Engineer: The target is an IclR family DNA-binding transcriptional regulator from Halobacteria.

Target sequence: MPNSSDSENGTSIKGVEKSFRIIESLVELRNPSLTNISSHLGIPKSTVHVHLQTLEKIGYVVNQEGEYRVGLRFLELGEHARSHYSVYQTAQNELVDLANKTDEAVNIGVIENGERVLIKKLEMSDAVYDNAMTGERTHLHWTALGKAILAELEDNQIRSIVEQHGLPRATENTITDLDELLEECAQTHSRGYSIEDEERREGILAVGVPILDRSTDEVLGSICVSGPKKRLVSSGDIDESIISAVQSSANVIELRCNHY

Starting minibinder, 88 residues: SKEEDEELIQMALDVFDLAQEPGADPKKVREKLRKAIKKLIELAKDPEIKREAEEILKKLEENPNATIEELKKYFDEFIRVLMKYLKQ

Structure prediction before any mutation:
Amino acid sequence: MPNSSDSENGTSIKGVEKSFRIIESLVELRNPSLTNISSHLGIPKSTVHVHLQTLEKIGYVVNQEGEYRVGLRFLELGEHARSHYSVYQTAQNELVDLANKTDEAVNIGVIENGERVLIKKLEMSDAVYDNAMTGERTHLHWTALGKAILAELEDNQIRSIVEQHGLPRATENTITDLDELLEECAQTHSRGYSIEDEERREGILAVGVPILDRSTDEVLGSICVSGPKKRLVSSGDIDESIISAVQSSANVIELRCNHY
Amino acid sequence: SKEEDEELIQMALDVFDLAQEPGADPKKVREKLRKAIKKLIELAKDPEIKREAEEILKKLEENPNATIEELKKYFDEFIRVLMKYLKQ
Repeated sequence: MPNSSDSENGTSIKGVEKSFRIIESLVELRNPSLTNISSHLGIPKSTVHVHLQTLEKIGYVVNQEGEYRVGLRFLELGEHARSHYSVYQTAQNELVDLANKTDEAVNIGVIENGERVLIKKLEMSDAVYDNAMTGERTHLHWTALGKAILAELEDNQIRSIVEQHGLPRATENTITDLDELLEECAQTHSRGYSIEDEERREGILAVGVPILDRSTDEVLGSICVSGPKKRLVSSGDIDESIISAVQSSANVIELRCNHY
Repeated sequence: SKEEDEELIQMALDVFDLAQEPGADPKKVREKLRKAIKKLIELAKDPEIKREAEEILKKLEENPNATIEELKKYFDEFIRVLMKYLKQ
């Protein structure tokens, strides 16, 4: 009989779960060989082999001399997934303009399943200090992108997200208390921009602005500037020109998204 | 009207996009921005919005040789006023 604990978590297809655990391990492991994948996941080598062989046959995995990697078919799927977000489709020139104005990393994020998903980023050559990749999922409360989105949600929606995902700590500055997060969201909403003050990573500050559907006030996503705190803060205050630039970019994106 | 608002939005987007082009002509960008600001002044009924737009127009007209960077700053001011107008 299957493990009885599965009935408490709902019905699932174990083979599908195993395949995706194996796929994800290809990104996590330095040397994703059959042996290393098996050891890492605690799945028998014969089982891992069958999954990898099938995934290779259908074009999702590539085998290079016994080390496996995700194939480019995932890129095709990812482009389709990303293209469903209007902020991704419309915010190309605005992101470039913001990056040129600020000389810092610029990012666009959305919310999906209670998490912040990075859907677009642009870095100037002098702004290399963040290894976040497009598609990366992380906690909303860690980031300027996520807090800009959270600040536009109803309190009960915020509570539901926190119940599902928790408020894990990334740094000493991370908000880990729900009442504190709700207050931060209220302040963010009132001032019109979010601040990530070393809350995800020491030494990094970001300023974010939500992108709203002009007719419904539904949050479509967010845009931010991210960089070393010392470059973004002057005399204890965030550079006003940075805040203004992010707000202007969000305004243009909002117009473009709602213009159909 | 709704049709005039959509025309103004398109005018604003055209200014932004033109200013982003490599080798953008500042005189052409300036003229398009001036027209967009004037259209906003025509459509605005709120005296505060009208005054804000008129101040931007004055700055623009006092700077006939504005650089692309200066025009982008005027545009940022304009877009902020436009967003106020559209929310009413």

Where is the site?

Analyst: It is mostly helical. Binder helix 1 faces target Glu94, Asp97, Arg256 and His259, while helix 4 faces Lys101, Asn251, Glu254 and a loop residue, Arg214. Both reach target Val252 and Leu255. All structures and binding effects here are computed, not measured.

Engineer: What does Glu6Ser+Lys72His+Leu86Asp do?

Analyst: It is predicted to impair binding greatly. Binder position 72 trades a salt bridge with target Asp97 for contact with Lys101. Position 86 trades nonpolar contact with target Arg214 for a salt bridge, and position 6 stays peripheral. No single edit can be blamed.

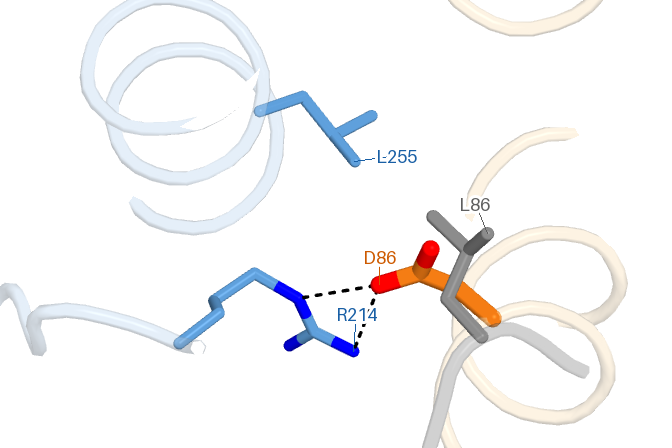
Leu86Asp, with the old side chain gray, the new one orange, and target Arg214 and Leu255 blue. In every panel, a dashed line is a polar contact in that particular model; a bond that most other predictions lack is treated as absent in the text.

Engineer: And Glu6Asp+Phe16Leu?

Analyst: Predicted affinity decreases. Binder Phe16 spans target Asn93, Glu94, Asp97 and Val252, whereas leucine reaches only Val252. Position 6 still just grazes target His259, so losing the ring's reach is the likelier cause.

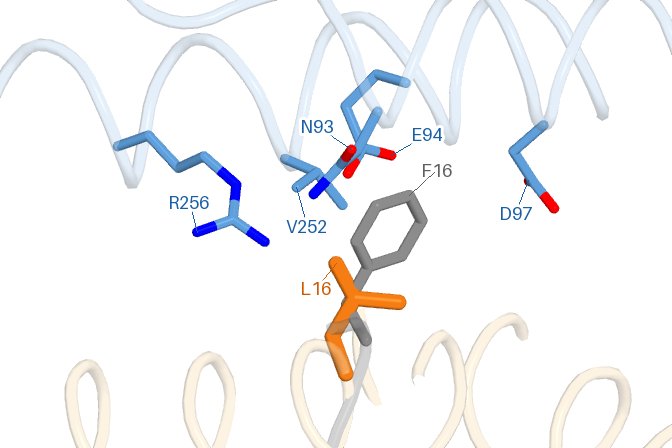
Phe16Leu beside target Asn93, Glu94, Asp97 and Val252.

Engineer: How about Lys72Gln+Met83Asn?

Analyst: That mutant comes out far behind in the prediction. Binder Gln72 lacks the salt bridge to target Asp97, and the short Asn83 gives up most of methionine's contact with target Asn251, Glu254 and Leu255. Binder Asp76 also loses its bridge to target Lys101.

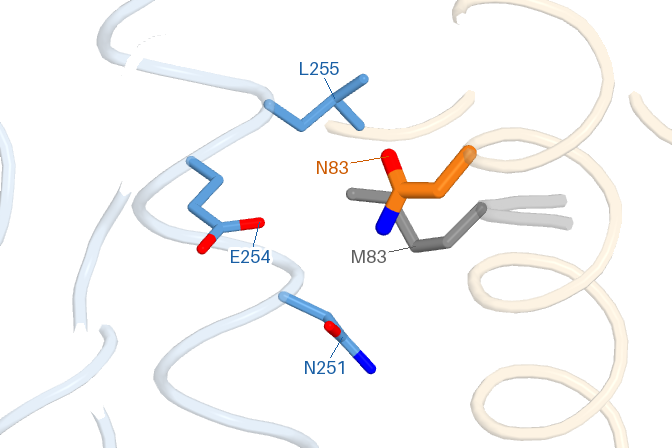
Met83Asn beside target Asn251, Glu254 and Leu255.

Engineer: What about Phe16His+Gln20His+Arg80Ala?

Analyst: It is predicted to improve binding and becomes the working design. Binder His16 still lies against target Val252 and adds a hydrogen bond to Glu94, so a polar ring may suit this acidic edge. Binder His20 touches target Asp97 without glutamine's hydrogen bond, and position 80 remains marginal. Binder Lys72 loses its salt bridge, which therefore seems dispensable. The edits' individual contributions are unresolved.

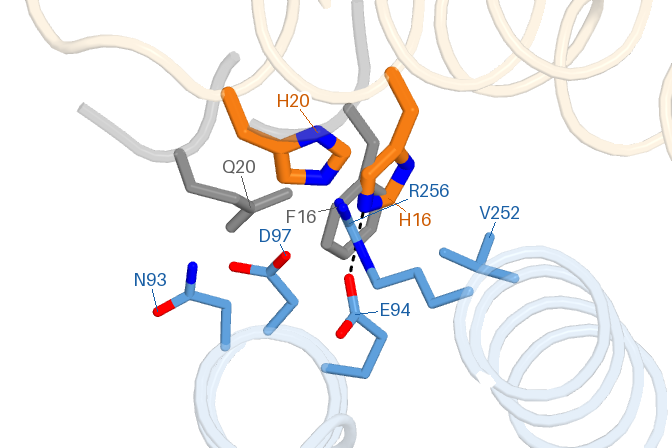
Phe16His and Gln20His near target Glu94, Asp97 and Val252.

Engineer: And Lys73Glu+Phe75Ile?

Analyst: Predicted affinity increases, and both edits join the working design. Neither new helix 4 side chain steadily touches the target, and the old ones hardly did. Binder Leu86 gains contact with target Arg214, while binder Asp76 loses a hydrogen bond to target Ser248. The contacts don't explain the gain.

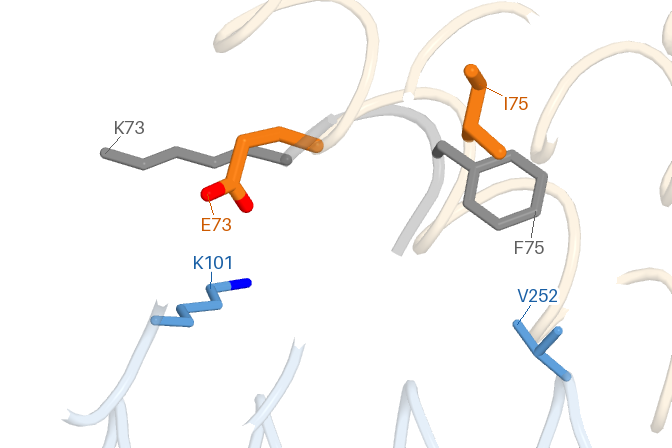
Phe75Ile and Lys73Glu with target Lys101 and Val252.

Engineer: What happens with Leu13Thr+Leu86Pro?

Analyst: It is expected to hurt badly. Binder Leu13 covers target Leu255, Arg256 and His259, but threonine keeps only Leu255, and binder Glu6 and Gln10 lose their hydrogen bonds to His259. Binder Pro86 leaves target Arg214 and may also disturb the end of helix 4.

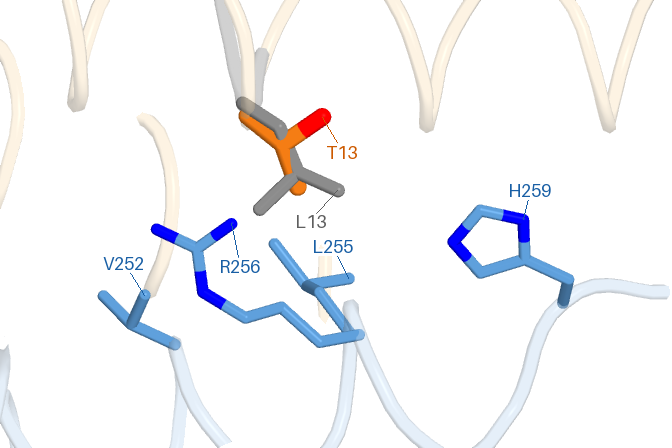
Leu13Thr beside target Leu255, Arg256 and His259.

Engineer: How does Ile9Leu+Asp76Glu+Ala80Val fare?

Analyst: Predicted affinity decreases sharply. Binder Leu9 keeps target Leu255, but binder positions 9, 10 and 13 all lose target His259. Binder Glu76 retains the bridge to target Lys101 and adds a hydrogen bond to Ser248, while Val80 stays marginal. The changed branching at position 9 may unsettle helix 1, though that edit isn't isolated.

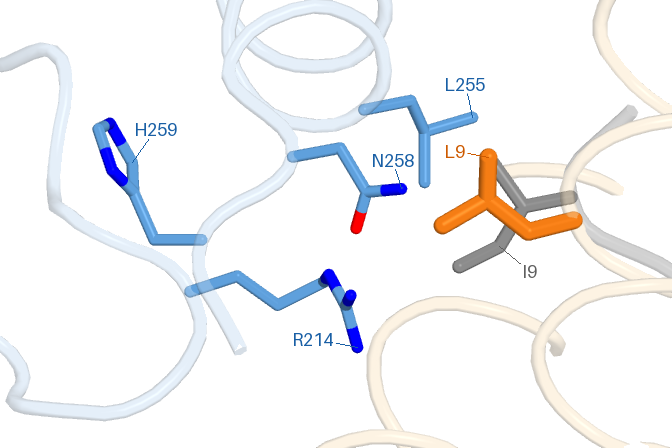
Ile9Leu near target Leu255, Asn258 and His259.

Engineer: And Glu6Gln+Asp17Gly?

Analyst: This mutant comes out behind in the prediction. Binder position 6 exchanges its hydrogen bond to target His259 for contact with Tyr260, and binder Ile9 and Gln10 also let go of His259. Glycine removes the salt bridge to target Arg256 and may loosen the helix.

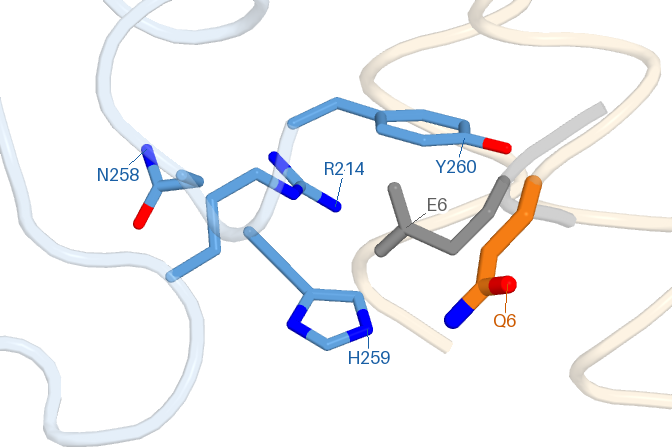
Glu6Gln near target His259 and Tyr260.

Engineer: What about Ile79His+Leu82Val+Leu86Asp?

Analyst: It is predicted to impair binding. Binder His79 keeps target Leu255 but loses Asn251, and the shorter Val82 scarcely reaches that leucine. Binder Asp86 adds a salt bridge to target Arg214, apparently too little to offset a thinner nonpolar face on helix 4.

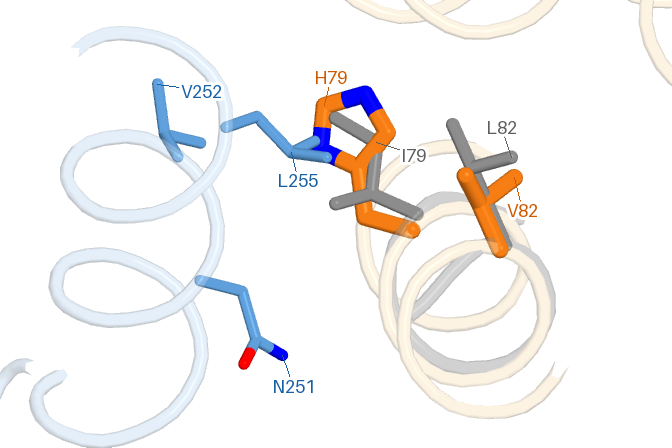
Ile79His and Leu82Val beside target Asn251, Val252 and Leu255.

Engineer: How about His20Tyr+Asp76His+Leu86Val?

Analyst: It comes out far behind in the prediction. Binder Tyr20 makes fuller contact with target Asp97, and binder Val86 still meets target Arg214. Binder His76 stays against target Ser248 but loses the salt bridge to Lys101, a plausible cost even though binder Lys87 gains one with target Glu254.

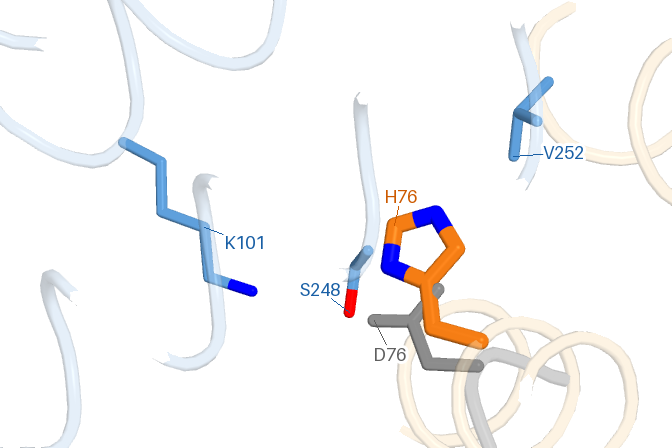
Asp76His beside target Lys101, Ser248 and Val252.

Engineer: What does His16Lys+Asp76Ala do?

Analyst: It is expected to hurt. Binder Lys16 replaces a hydrogen bond with salt bridges to target Glu94 and Asp97, but sits near the positive target Arg256. Binder Ala76 cannot pair with target Lys101. Either the repulsion or the lost pairing could outweigh the new bridges.

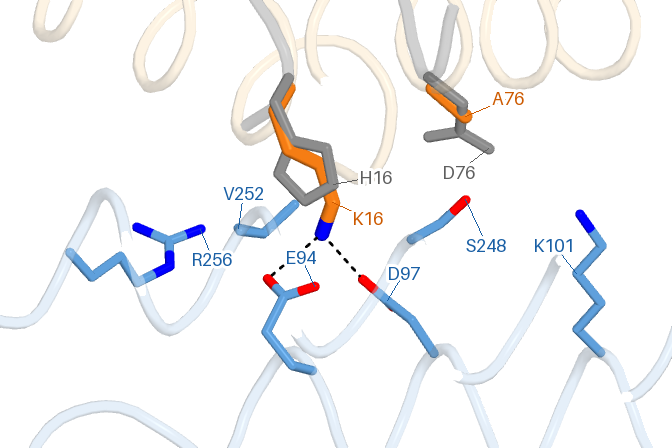
His16Lys and Asp76Ala with target Glu94, Asp97, Lys101 and Arg256.

Engineer: And Glu73Asp+Met83Lys?

Analyst: Predicted affinity is about unchanged, so the working design stays. Binder Met83 nestles among target Arg214, Asn251, Glu254 and Leu255. Lysine instead hydrogen-bonds to Asn251 and forms a salt bridge with Glu254, which may repay the lost packing. Binder Asp73 only brushes target Lys101.

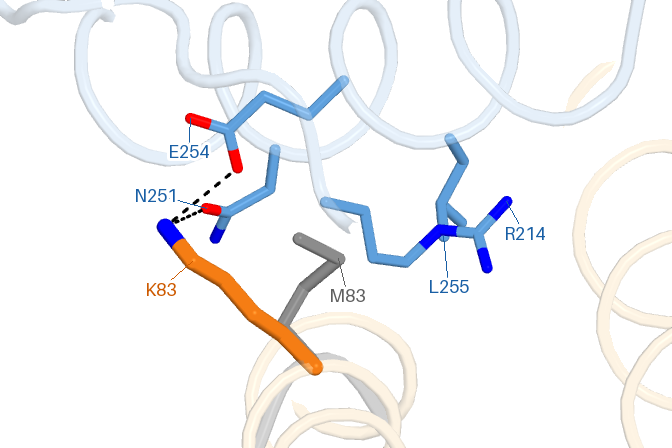
Met83Lys among target Arg214, Asn251, Glu254 and Leu255.

Engineer: How does Gln10Leu+Leu13Ser+Asp76Asn fare?

Analyst: It is predicted to impair binding severely. Binder Ser13 hydrogen-bonds to target Arg256 but lacks leucine's broad coverage, and binder positions 6, 9 and 10 lose their hold on target His259. The neutral binder Asn76 also forfeits the bridge to target Lys101.

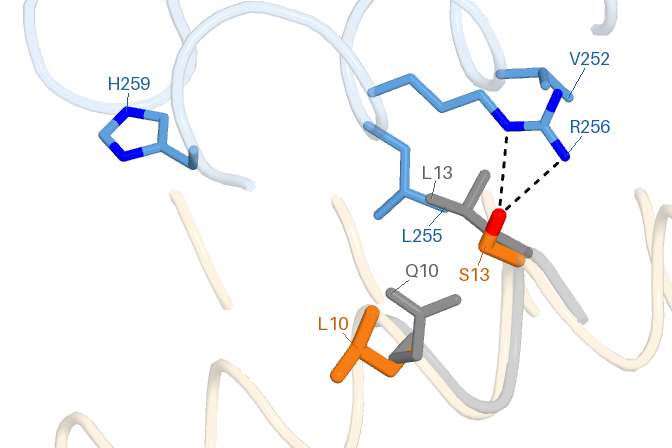
Leu13Ser and Gln10Leu near target Leu255, Arg256 and His259.

Engineer: What about Gln10Glu+Asp17Pro+Asp76Glu?

Analyst: Predicted affinity decreases steeply. Binder Glu10 leaves target His259, and binder Pro17 loses the bridge to target Arg256. Proline may distort helix 1, since binder Glu6, Ile9 and His16 lose contacts too. Binder Glu76 keeps the bridge to target Lys101, so the trouble more likely lies in helix 1.

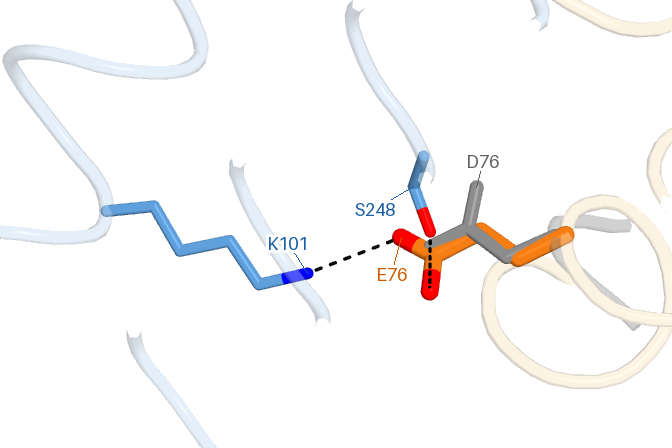
Asp76Glu beside target Lys101 and Ser248.

Engineer: Which design is best overall?

Analyst: The one carrying Phe16His+Gln20His+Lys73Glu+Phe75Ile+Arg80Ala. It comes out far ahead of the start in the prediction, with a confidently modelled interface.

Its sequence: SKEEDEELIQMALDVHDLAHEPGADPKKVREKLRKAIKKLIELAKDPEIKREAEEILKKLEENPNATIEELKEYIDEFIAVLMKYLKQ

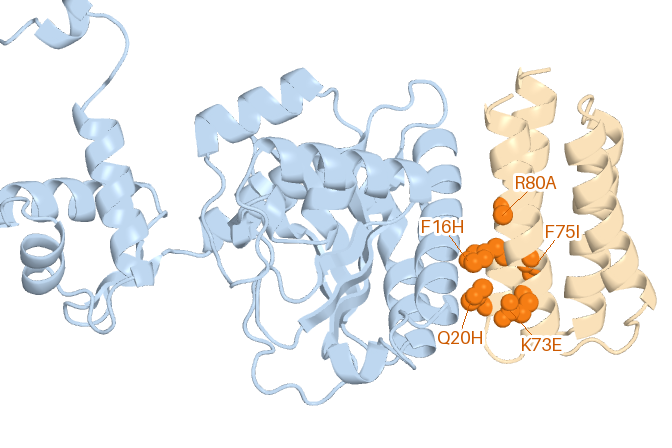
The final complex, with the target pale blue, the binder pale orange and side chains that differ from the start as orange spheres.

Engineer: So what does this target want from a binder?

Analyst: The predictions favor nonpolar side chains around target Leu255, supplied by binder Ile9, Leu13, Ile79 and Leu82, with Leu86 against target Arg214. Binder position 83 seems to need length, from either methionine or lysine.

Around that core, they favor hydrogen bonds from binder Glu6 and Gln10 to target His259, and a polar ring at binder position 16 between target Glu94 and Val252. Binder Asp17 and Asp76 supply acidic partners for target Arg256 and Lys101, respectively.

Because the edits come in groups, these preferences are inferences. The predictions argue against shrinking the nonpolar core, putting proline or glycine in the contact helices, removing the charge at binder position 76, or loosening the hold on target His259. A new salt bridge elsewhere is not expected to make up for such losses.